# Designing a minibinder for arsenate reductase

The target is arsenate reductase from a Thorarchaeota archaeon.

Target sequence: MKRILFVCTKNAARSQIAEGLLKLLGKAEYEVSSAGLEEAPEVHPLAITVLRERGFDSSGMYSKKIDEELLKQEFDLVVTVCDHAKDNCPLFPKAKKTIHWSVRDPAKKKGTYYELLEAFRKIRRELEKQIKSDIIDRL

Starting binder sequence: MSKREKARKALREIIESGNYDVFSVWSRLRGLDFELQYVAFEVFYAVLKRHGGKLILDDVDELIRETEKRLAQ

Folding the sequences together gives this model.
């Protein structure tokens, strides 16, 4: 079983979507978690929406910050999903590999609920493509 | 207060505020259990669209009925 960590700034949207997608697509082959450089008060509701659209059980989703316990863990892969996280993520000394995806913040889209939801759906599709390419097909 | 009464109160407050920003709506529903919060949030925007982007206090009954309908599925 491969241990995968997704990292973004607040662990509210992009890294949450990435975690949920890999849990769905990788089934029991991966132990998947996500964390942020900062703790958000809550997971973004549209991250919940776009994962629920794929059948993900969202009841256990929560935002968490990287702490010393997480830094001590062995990871087969650590993925930073935003440029701020790439530049500011602490070293994971027991990570076998670290890669970066430059994924835009869907929450910065201005407009109606449905326009914002479509921005989240677009990010979900982008993340799914990268998960398949860089994790499932390679690991 | 019952789960239904809490949801009704929160939905009335959202409509009275006139602020339908995603985080504002989600945040005002935070006092509900998670599944009720999420379903009410989703229903809010479905009903809002049905009414052309405007709601009045009389629409709270529709919001509650649609939320309860989805929770029963």
């Amino acid at each position: 079983m491969k241990r995968i960590l997704f990292v973004c700034t607040k662990n509210a949207a992009r890294s949450q979507i990435a975690e949920g997608l890999l849990k769905l697509l990788g089934k029991a082959e991966y132990e998947v978690s996500s964390a942020g450089l900062e703790e958000a008060p809550e997971v973004h509701p549209l991250a919940i929406t776009v994962l629920r659209e794929r059948g993900f059980d969202s009841s256990g989703m929560y935002s968490k910050k990287i702490d010393e316990e997480l830094l001590k863990q062995e990871f087969d892969l650590v993925v930073t999903v935003c440029d701020h996280a790439k530049d500011n993520c602490p070293l994971f000394p027991k990570a076998k590999k670290t890669i970066h995806w430059s994924v835009r913040d869907p929450a910065k889209k201005k407009g109606t609920y449905y326009e914002l939801l479509e921005a989240f759906r677009k990010i979900r599709r982008e993340l799914e493509k990268q998960i398949k390419s860089d994790i499932i097909d390679r690991l | 207060m019952s789960k239904r009464e809490k949801a009704r109160k929160a939905l009335r407050e959202i409509i009275e505020s006139g602020n339908y920003d995603v985080f504002s709506v989600w945040s005002r529903l935070r006092g509900l259990d998670f599944e009720l919060q999420y379903v009410a949030f989703e229903v809010f925007y479905a009903v809002l669209k049905r009414h052309g982007g405007k709601l009045i206090l009389d629409d709270v009954d529709e919001l509650i009925r649609e939320t309860e309908k989805r929770l029963a599925q």

Every structure and binding outcome here is a computed prediction, and none has been measured.

## Helix 3 and the outer helices

Problem: In round 1, is the Phe34Leu, Ala46Gly variant predicted to bind more poorly than the starting design?

Solution: Yes, more poorly. The binder's Phe34 lies against target Ile48, Ser58 and Ser59, while leucine reaches only Ser59. Binder Gly46 gains a backbone hydrogen bond to target Tyr114, and several neighbouring contacts shift. Losing the broad ring may be costly, but this round cannot separate the two mutations.

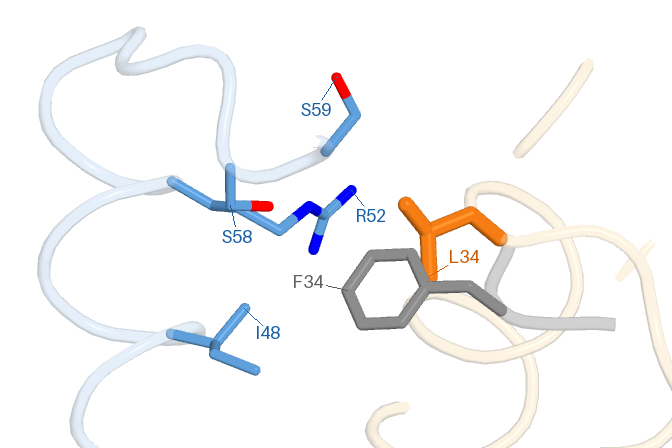
Phe34Leu beside target Ile48, Arg52, Ser58 and Ser59, with the old side chain gray, the new one orange and target residues blue. The close-ups each come from a single predicted structure, whose polar contacts are dashed; only those that persist from model to model count as bonds in the text.

Problem: What is the binding verdict on Arg12Lys with Arg65Glu in round 2?

Solution: No real change is predicted, and the starting design stays. These positions, in binder helices 1 and 4, make no lasting target contact before or after, which probably explains why even a charge reversal passes unnoticed.

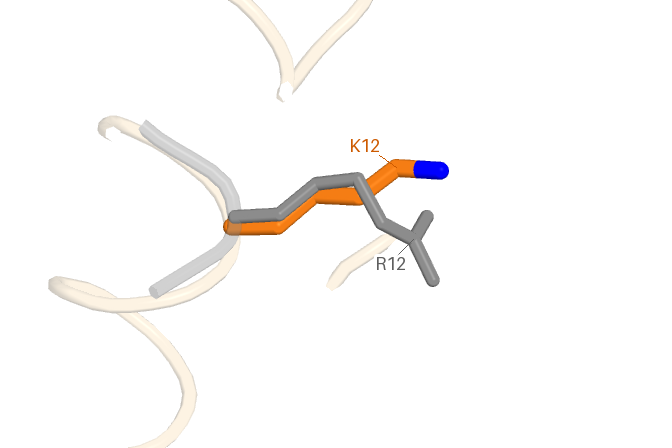
Arg12Lys, with no target residue near enough to draw.

## Helix 2 and the adjoining face of helix 3

Problem: Where does round 3's Phe23Met variant stand relative to the starting design?

Solution: Ahead in predicted binding, so it becomes the best design so far. In binder helix 2, Phe23 rests on target His44 and Pro45. Methionine keeps both and adds target Glu42, while binder Val22 picks up target Leu46. A flexible chain may follow this surface better than a rigid ring.

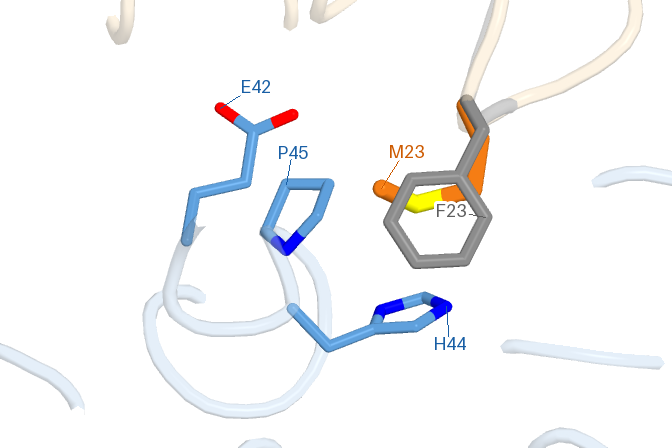
Phe23Met with target Glu42, His44 and Pro45.

Problem: Should round 4's Val22Asn, Tyr45Lys variant bind worse than the best design so far?

Solution: Yes, it is predicted to be far worse. Binder Val22 normally nestles against target Leu46, Tyr113 and Leu116. Binder Tyr45, in helix 3, touches target Tyr113 and forms a backbone hydrogen bond with Tyr114. The variant cannot be placed reliably on the target, so its contacts are unknown. Polar or charged replacements plausibly suit this hydrophobic patch badly, though either mutation could be responsible.

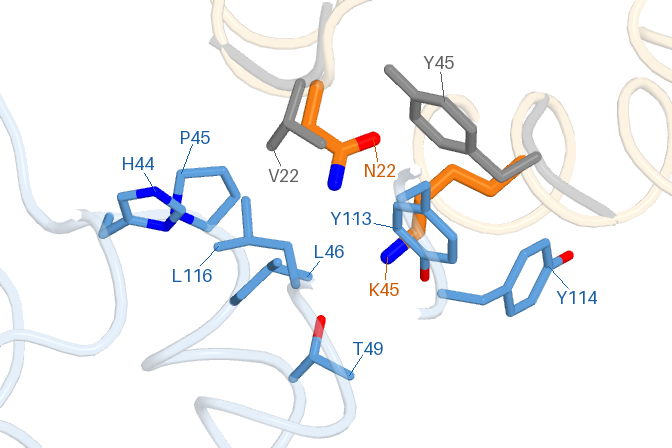
Val22Asn and Tyr45Lys, laid onto the earlier design's pose, near target Leu46, Tyr113, Tyr114 and Leu116.

Problem: Would you expect Val22Met, in round 5, to loosen the binder's hold?

Solution: Yes, the predicted hold loosens greatly. Methionine keeps all of valine's partners and adds target His44, but binder Phe41 loses target Leu46. The longer chain may crowd its neighbour, suggesting that this site needs compactness as well as hydrophobicity.

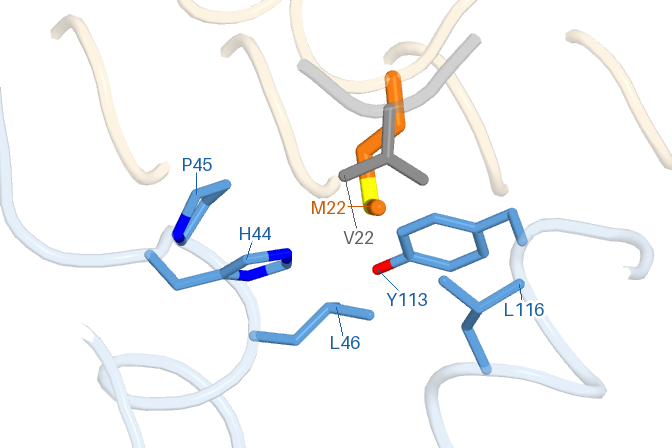
Val22Met among target His44, Leu46, Tyr113 and Leu116.

Problem: Is round 6's Phe34Met variant a poorer binder than the best design so far?

Solution: Yes, according to the prediction. Methionine holds none of the ring's contacts with target Ile48, Ser58 and Ser59. This stretch appears to prefer a broad, rigid surface to a slender chain.

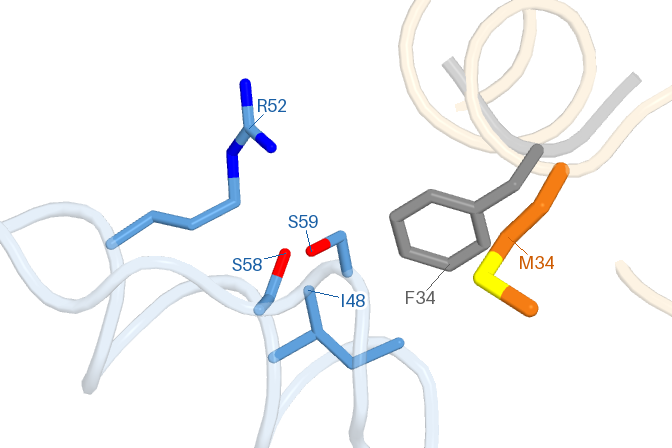
Phe34Met beside target Ile48, Arg52, Ser58 and Ser59.

Problem: What is the verdict on Trp26Phe in round 7?

Solution: Unfavorable, with weaker binding predicted. Trp26, in binder helix 2, hydrogen-bonds to target Glu42 and lies against Glu42, Pro45 and Ile48. Phenylalanine has no ring NH to donate and no longer reaches Ile48. Those losses seem to outweigh new packing between binder Arg30 and target Glu42.

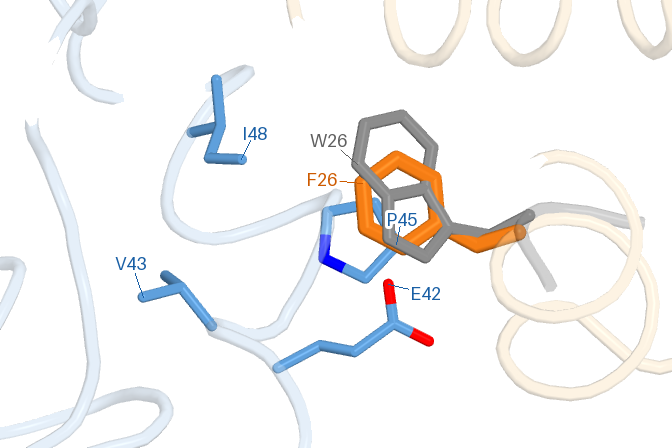
Trp26Phe with target Glu42, Pro45 and Ile48.

Problem: Where does the Phe41Val, Ala46His variant of round 8 stand against the best design so far?

Solution: Far behind in predicted binding. Phe41, in binder helix 3, spans target Pro45, Leu46 and Tyr113, and valine holds none of them. Binder Val22 also loses target Leu46 and Leu116. Binder His46 makes a backbone hydrogen bond to target Tyr114, which alanine only grazes. A gap in the hydrophobic packing is the likelier cause, though neither mutation is tested alone.

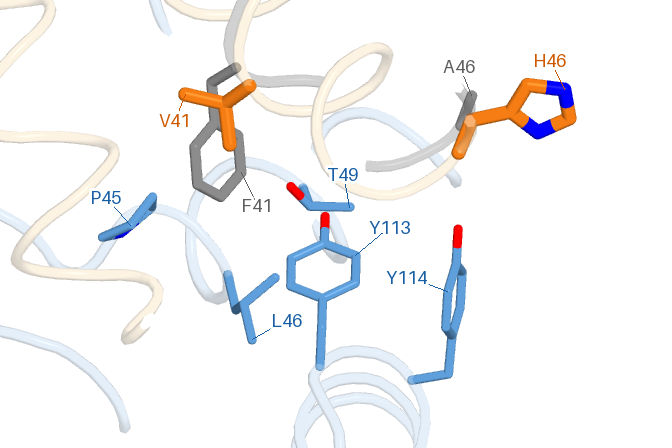
Phe41Val and Ala46His near target Pro45, Leu46, Tyr113 and Tyr114.

Problem: Should Phe34Leu on its own, in round 9, bind worse than the best design so far?

Solution: Yes, it is expected to bind worse. Leucine merely brushes target Ile48, Ser58, Ser59 and Met61. Binder Trp26 gains a hydrogen bond to the backbone of target Val43, while binder Val22 loses target Leu46. With both leucine and methionine falling short, hydrophobicity alone seems insufficient at position 34.

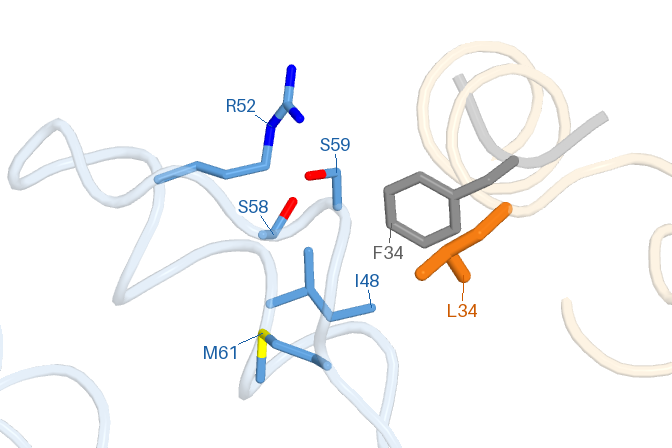
Phe34Leu beside target Ile48, Ser58, Ser59 and Met61.

## Along helix 3 and the loop before it

Problem: Would Gly31Asp with Gln37Arg, in round 10, loosen the binder's hold?

Solution: No, the predicted hold tightens, and both mutations join Phe23Met in the best design so far. Binder Gln37 has no stable target partner, but arginine forms a salt bridge with target Glu42. Binder Arg30 gives up its own bridge to that glutamate, and binder Trp26 stops packing against it. Loop position 31 makes no lasting contact either way. Arg37 may be better placed to meet the negative charge, although Asp31 could contribute indirectly.

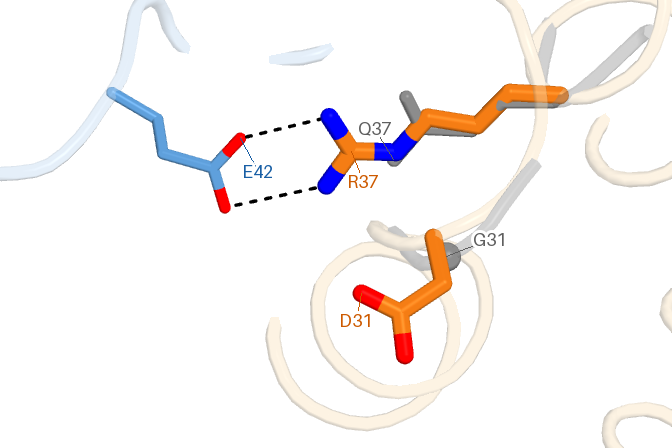
Gln37Arg and Gly31Asp with target Glu42.

Problem: Is round 11's Tyr38Asp, Phe41Ser variant a poorer binder than the best design so far?

Solution: Yes, far poorer in the prediction. Binder Tyr38 covers target Ile48, Thr49 and Arg52 and hydrogen-bonds to Thr49. Aspartate keeps only Arg52, forming a salt bridge. The binder's own Glu42 also pairs with that arginine, while binder Glu35 lets go. Binder Ser41 loses all the phenylalanine's contacts. New charge pairs apparently cannot make up for removing both rings.

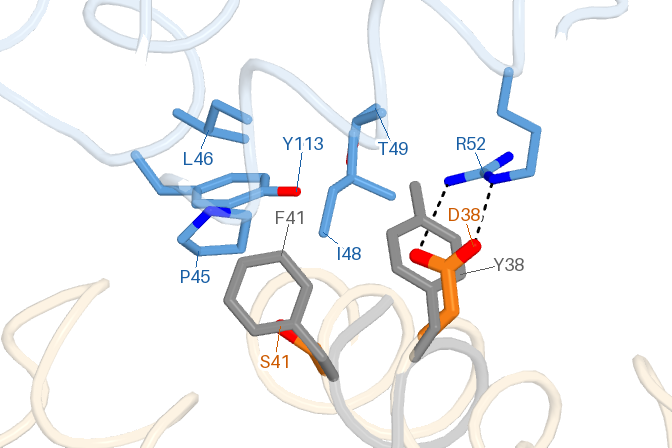
Tyr38Asp and Phe41Ser near target Pro45, Leu46, Ile48, Thr49, Arg52 and Tyr113.

Problem: What is the verdict on Val39Thr in round 12?

Solution: Predicted binding is essentially unchanged, and Val39 stays. The two side chains are similar in shape, and neither has a steady partner on the target.

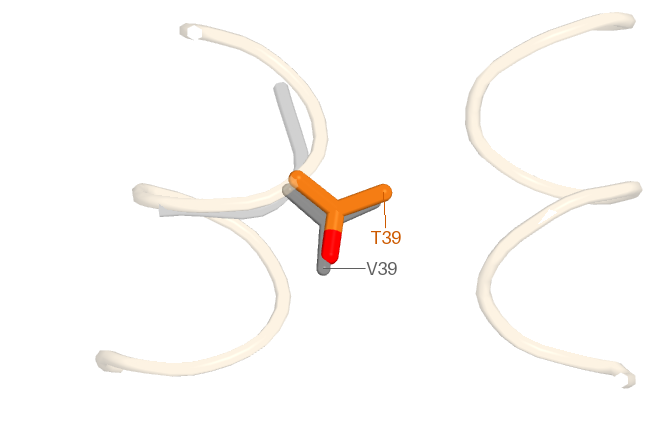
Val39Thr, with no target residue within drawing distance.

Problem: Where does round 13's Lys49His variant stand relative to the best design so far?

Solution: About level in predicted binding, so Lys49 is retained. Both side chains lean on target Tyr114, suggesting that this contact needs no full positive charge. Binder Val22 loses target Tyr113 without evident cost.

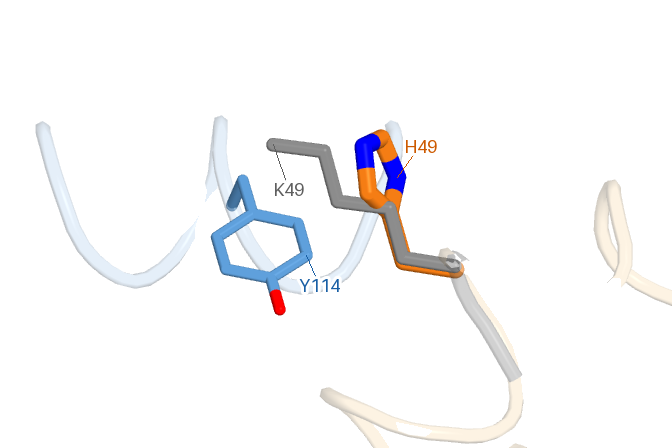
Lys49His against target Tyr114.

## Around the target's Pro45 and Thr49

Problem: Should round 14's Met23Phe, Ser27Asn variant bind worse than the best design so far?

Solution: Yes, worse binding is predicted. Binder Met23 now touches target His44 and Pro45, whereas the restored phenylalanine touches only His44. Binder Ser27 skims target Glu42, and asparagine makes no lasting contact. This agrees with round 3's preference for methionine, though Asn27 may share the cost.

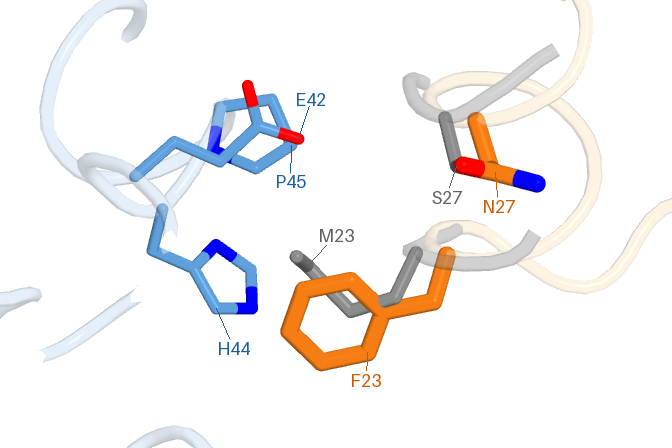
Met23Phe and Ser27Asn near target Glu42, His44 and Pro45.

Problem: Would you expect Tyr38Ala, in round 15, to loosen the binder's hold?

Solution: No, the predicted hold is about the same, and Tyr38 stays. Alanine loses target Ile48 and Thr49, including the hydrogen bond, and keeps only Arg52. The binder's Glu42, however, now touches target Thr49 and forms a salt bridge with Arg52, perhaps compensating. Since this ring is dispensable, round 11's loss more likely reflects Phe41Ser, the introduced aspartate, or both.

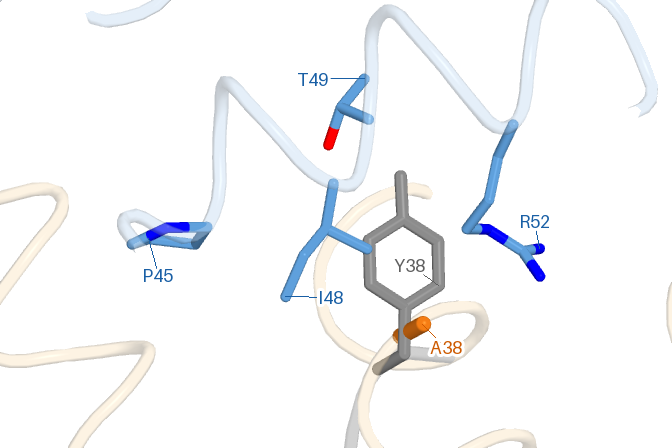
Tyr38Ala beside target Ile48, Thr49 and Arg52.

Problem: Is round 16's Tyr38Gln, Tyr45Trp variant a poorer binder than the best design so far?

Solution: Yes, it is predicted to be poorer. Binder Gln38 touches target Ile48 and Arg52 and hydrogen-bonds to Thr49 and the Pro45 backbone. Binder Trp45 preserves the tyrosine's contacts with target Tyr113 and Tyr114. The binder's Glu42 gains a hydrogen bond to target Thr49, but binder Trp26 loses target Ile48, and binder Glu35 loses its bridge to target Arg52. These mixed changes do not clearly explain the result or single out either mutation.

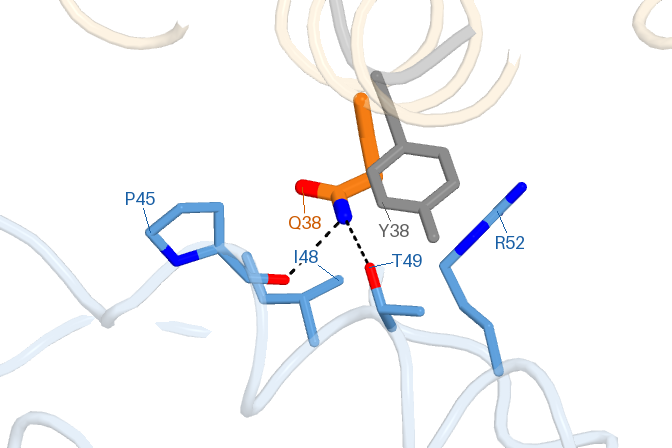
Tyr38Gln with target Pro45, Ile48, Thr49 and Arg52.

## What the target wants from a binder

The overall best design comes from round 10 and carries Phe23Met, Gly31Asp and Gln37Arg. Its interface is modelled with confidence, and it is predicted to bind far better than the starting design.

Final binder sequence: MSKREKARKALREIIESGNYDVMSVWSRLRDLDFELRYVAFEVFYAVLKRHGGKLILDDVDELIRETEKRLAQ

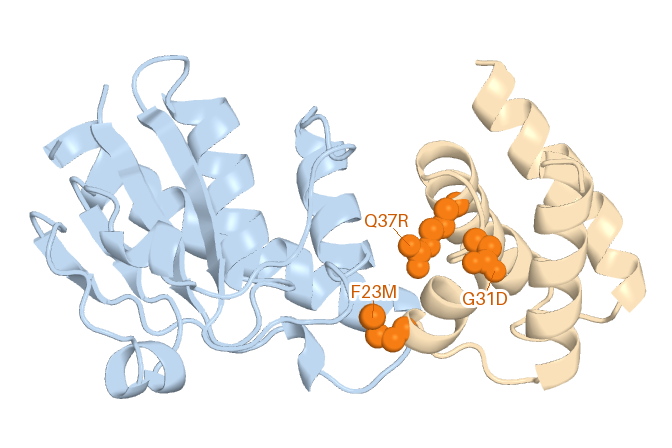
The final complex, with the target pale blue, the binder pale orange and side chains that differ from the start as orange spheres.

The predictions favor closely fitted hydrophobic side chains on binder helices 2 and 3. Compact Val22 suits target Leu46, Tyr113 and Leu116, flexible Met23 suits target His44 and Pro45, and aromatic Phe34 suits target Ile48, Ser58 and Ser59. Binder Phe41 and Tyr45 also look worth keeping against the patch around target Tyr113, although they are only ever changed alongside other positions.

For target Glu42, the predictions favor a hydrogen bond from binder Trp26 and a salt bridge from binder Arg37, the latter tested only together with Asp31. Target Arg52 pairs with binder Glu35. There is latitude at binder position 38, which accepts alanine, at 49, which accepts histidine, and at the non-contacting positions 12, 39 and 65.

The changes to avoid, on these predictions, are a longer side chain at binder position 22, a smaller ring at 26, an aliphatic replacement at 34, and probably a small residue at 41. Extra hydrogen bonds or salt bridges do not rescue the variants that give up this hydrophobic packing.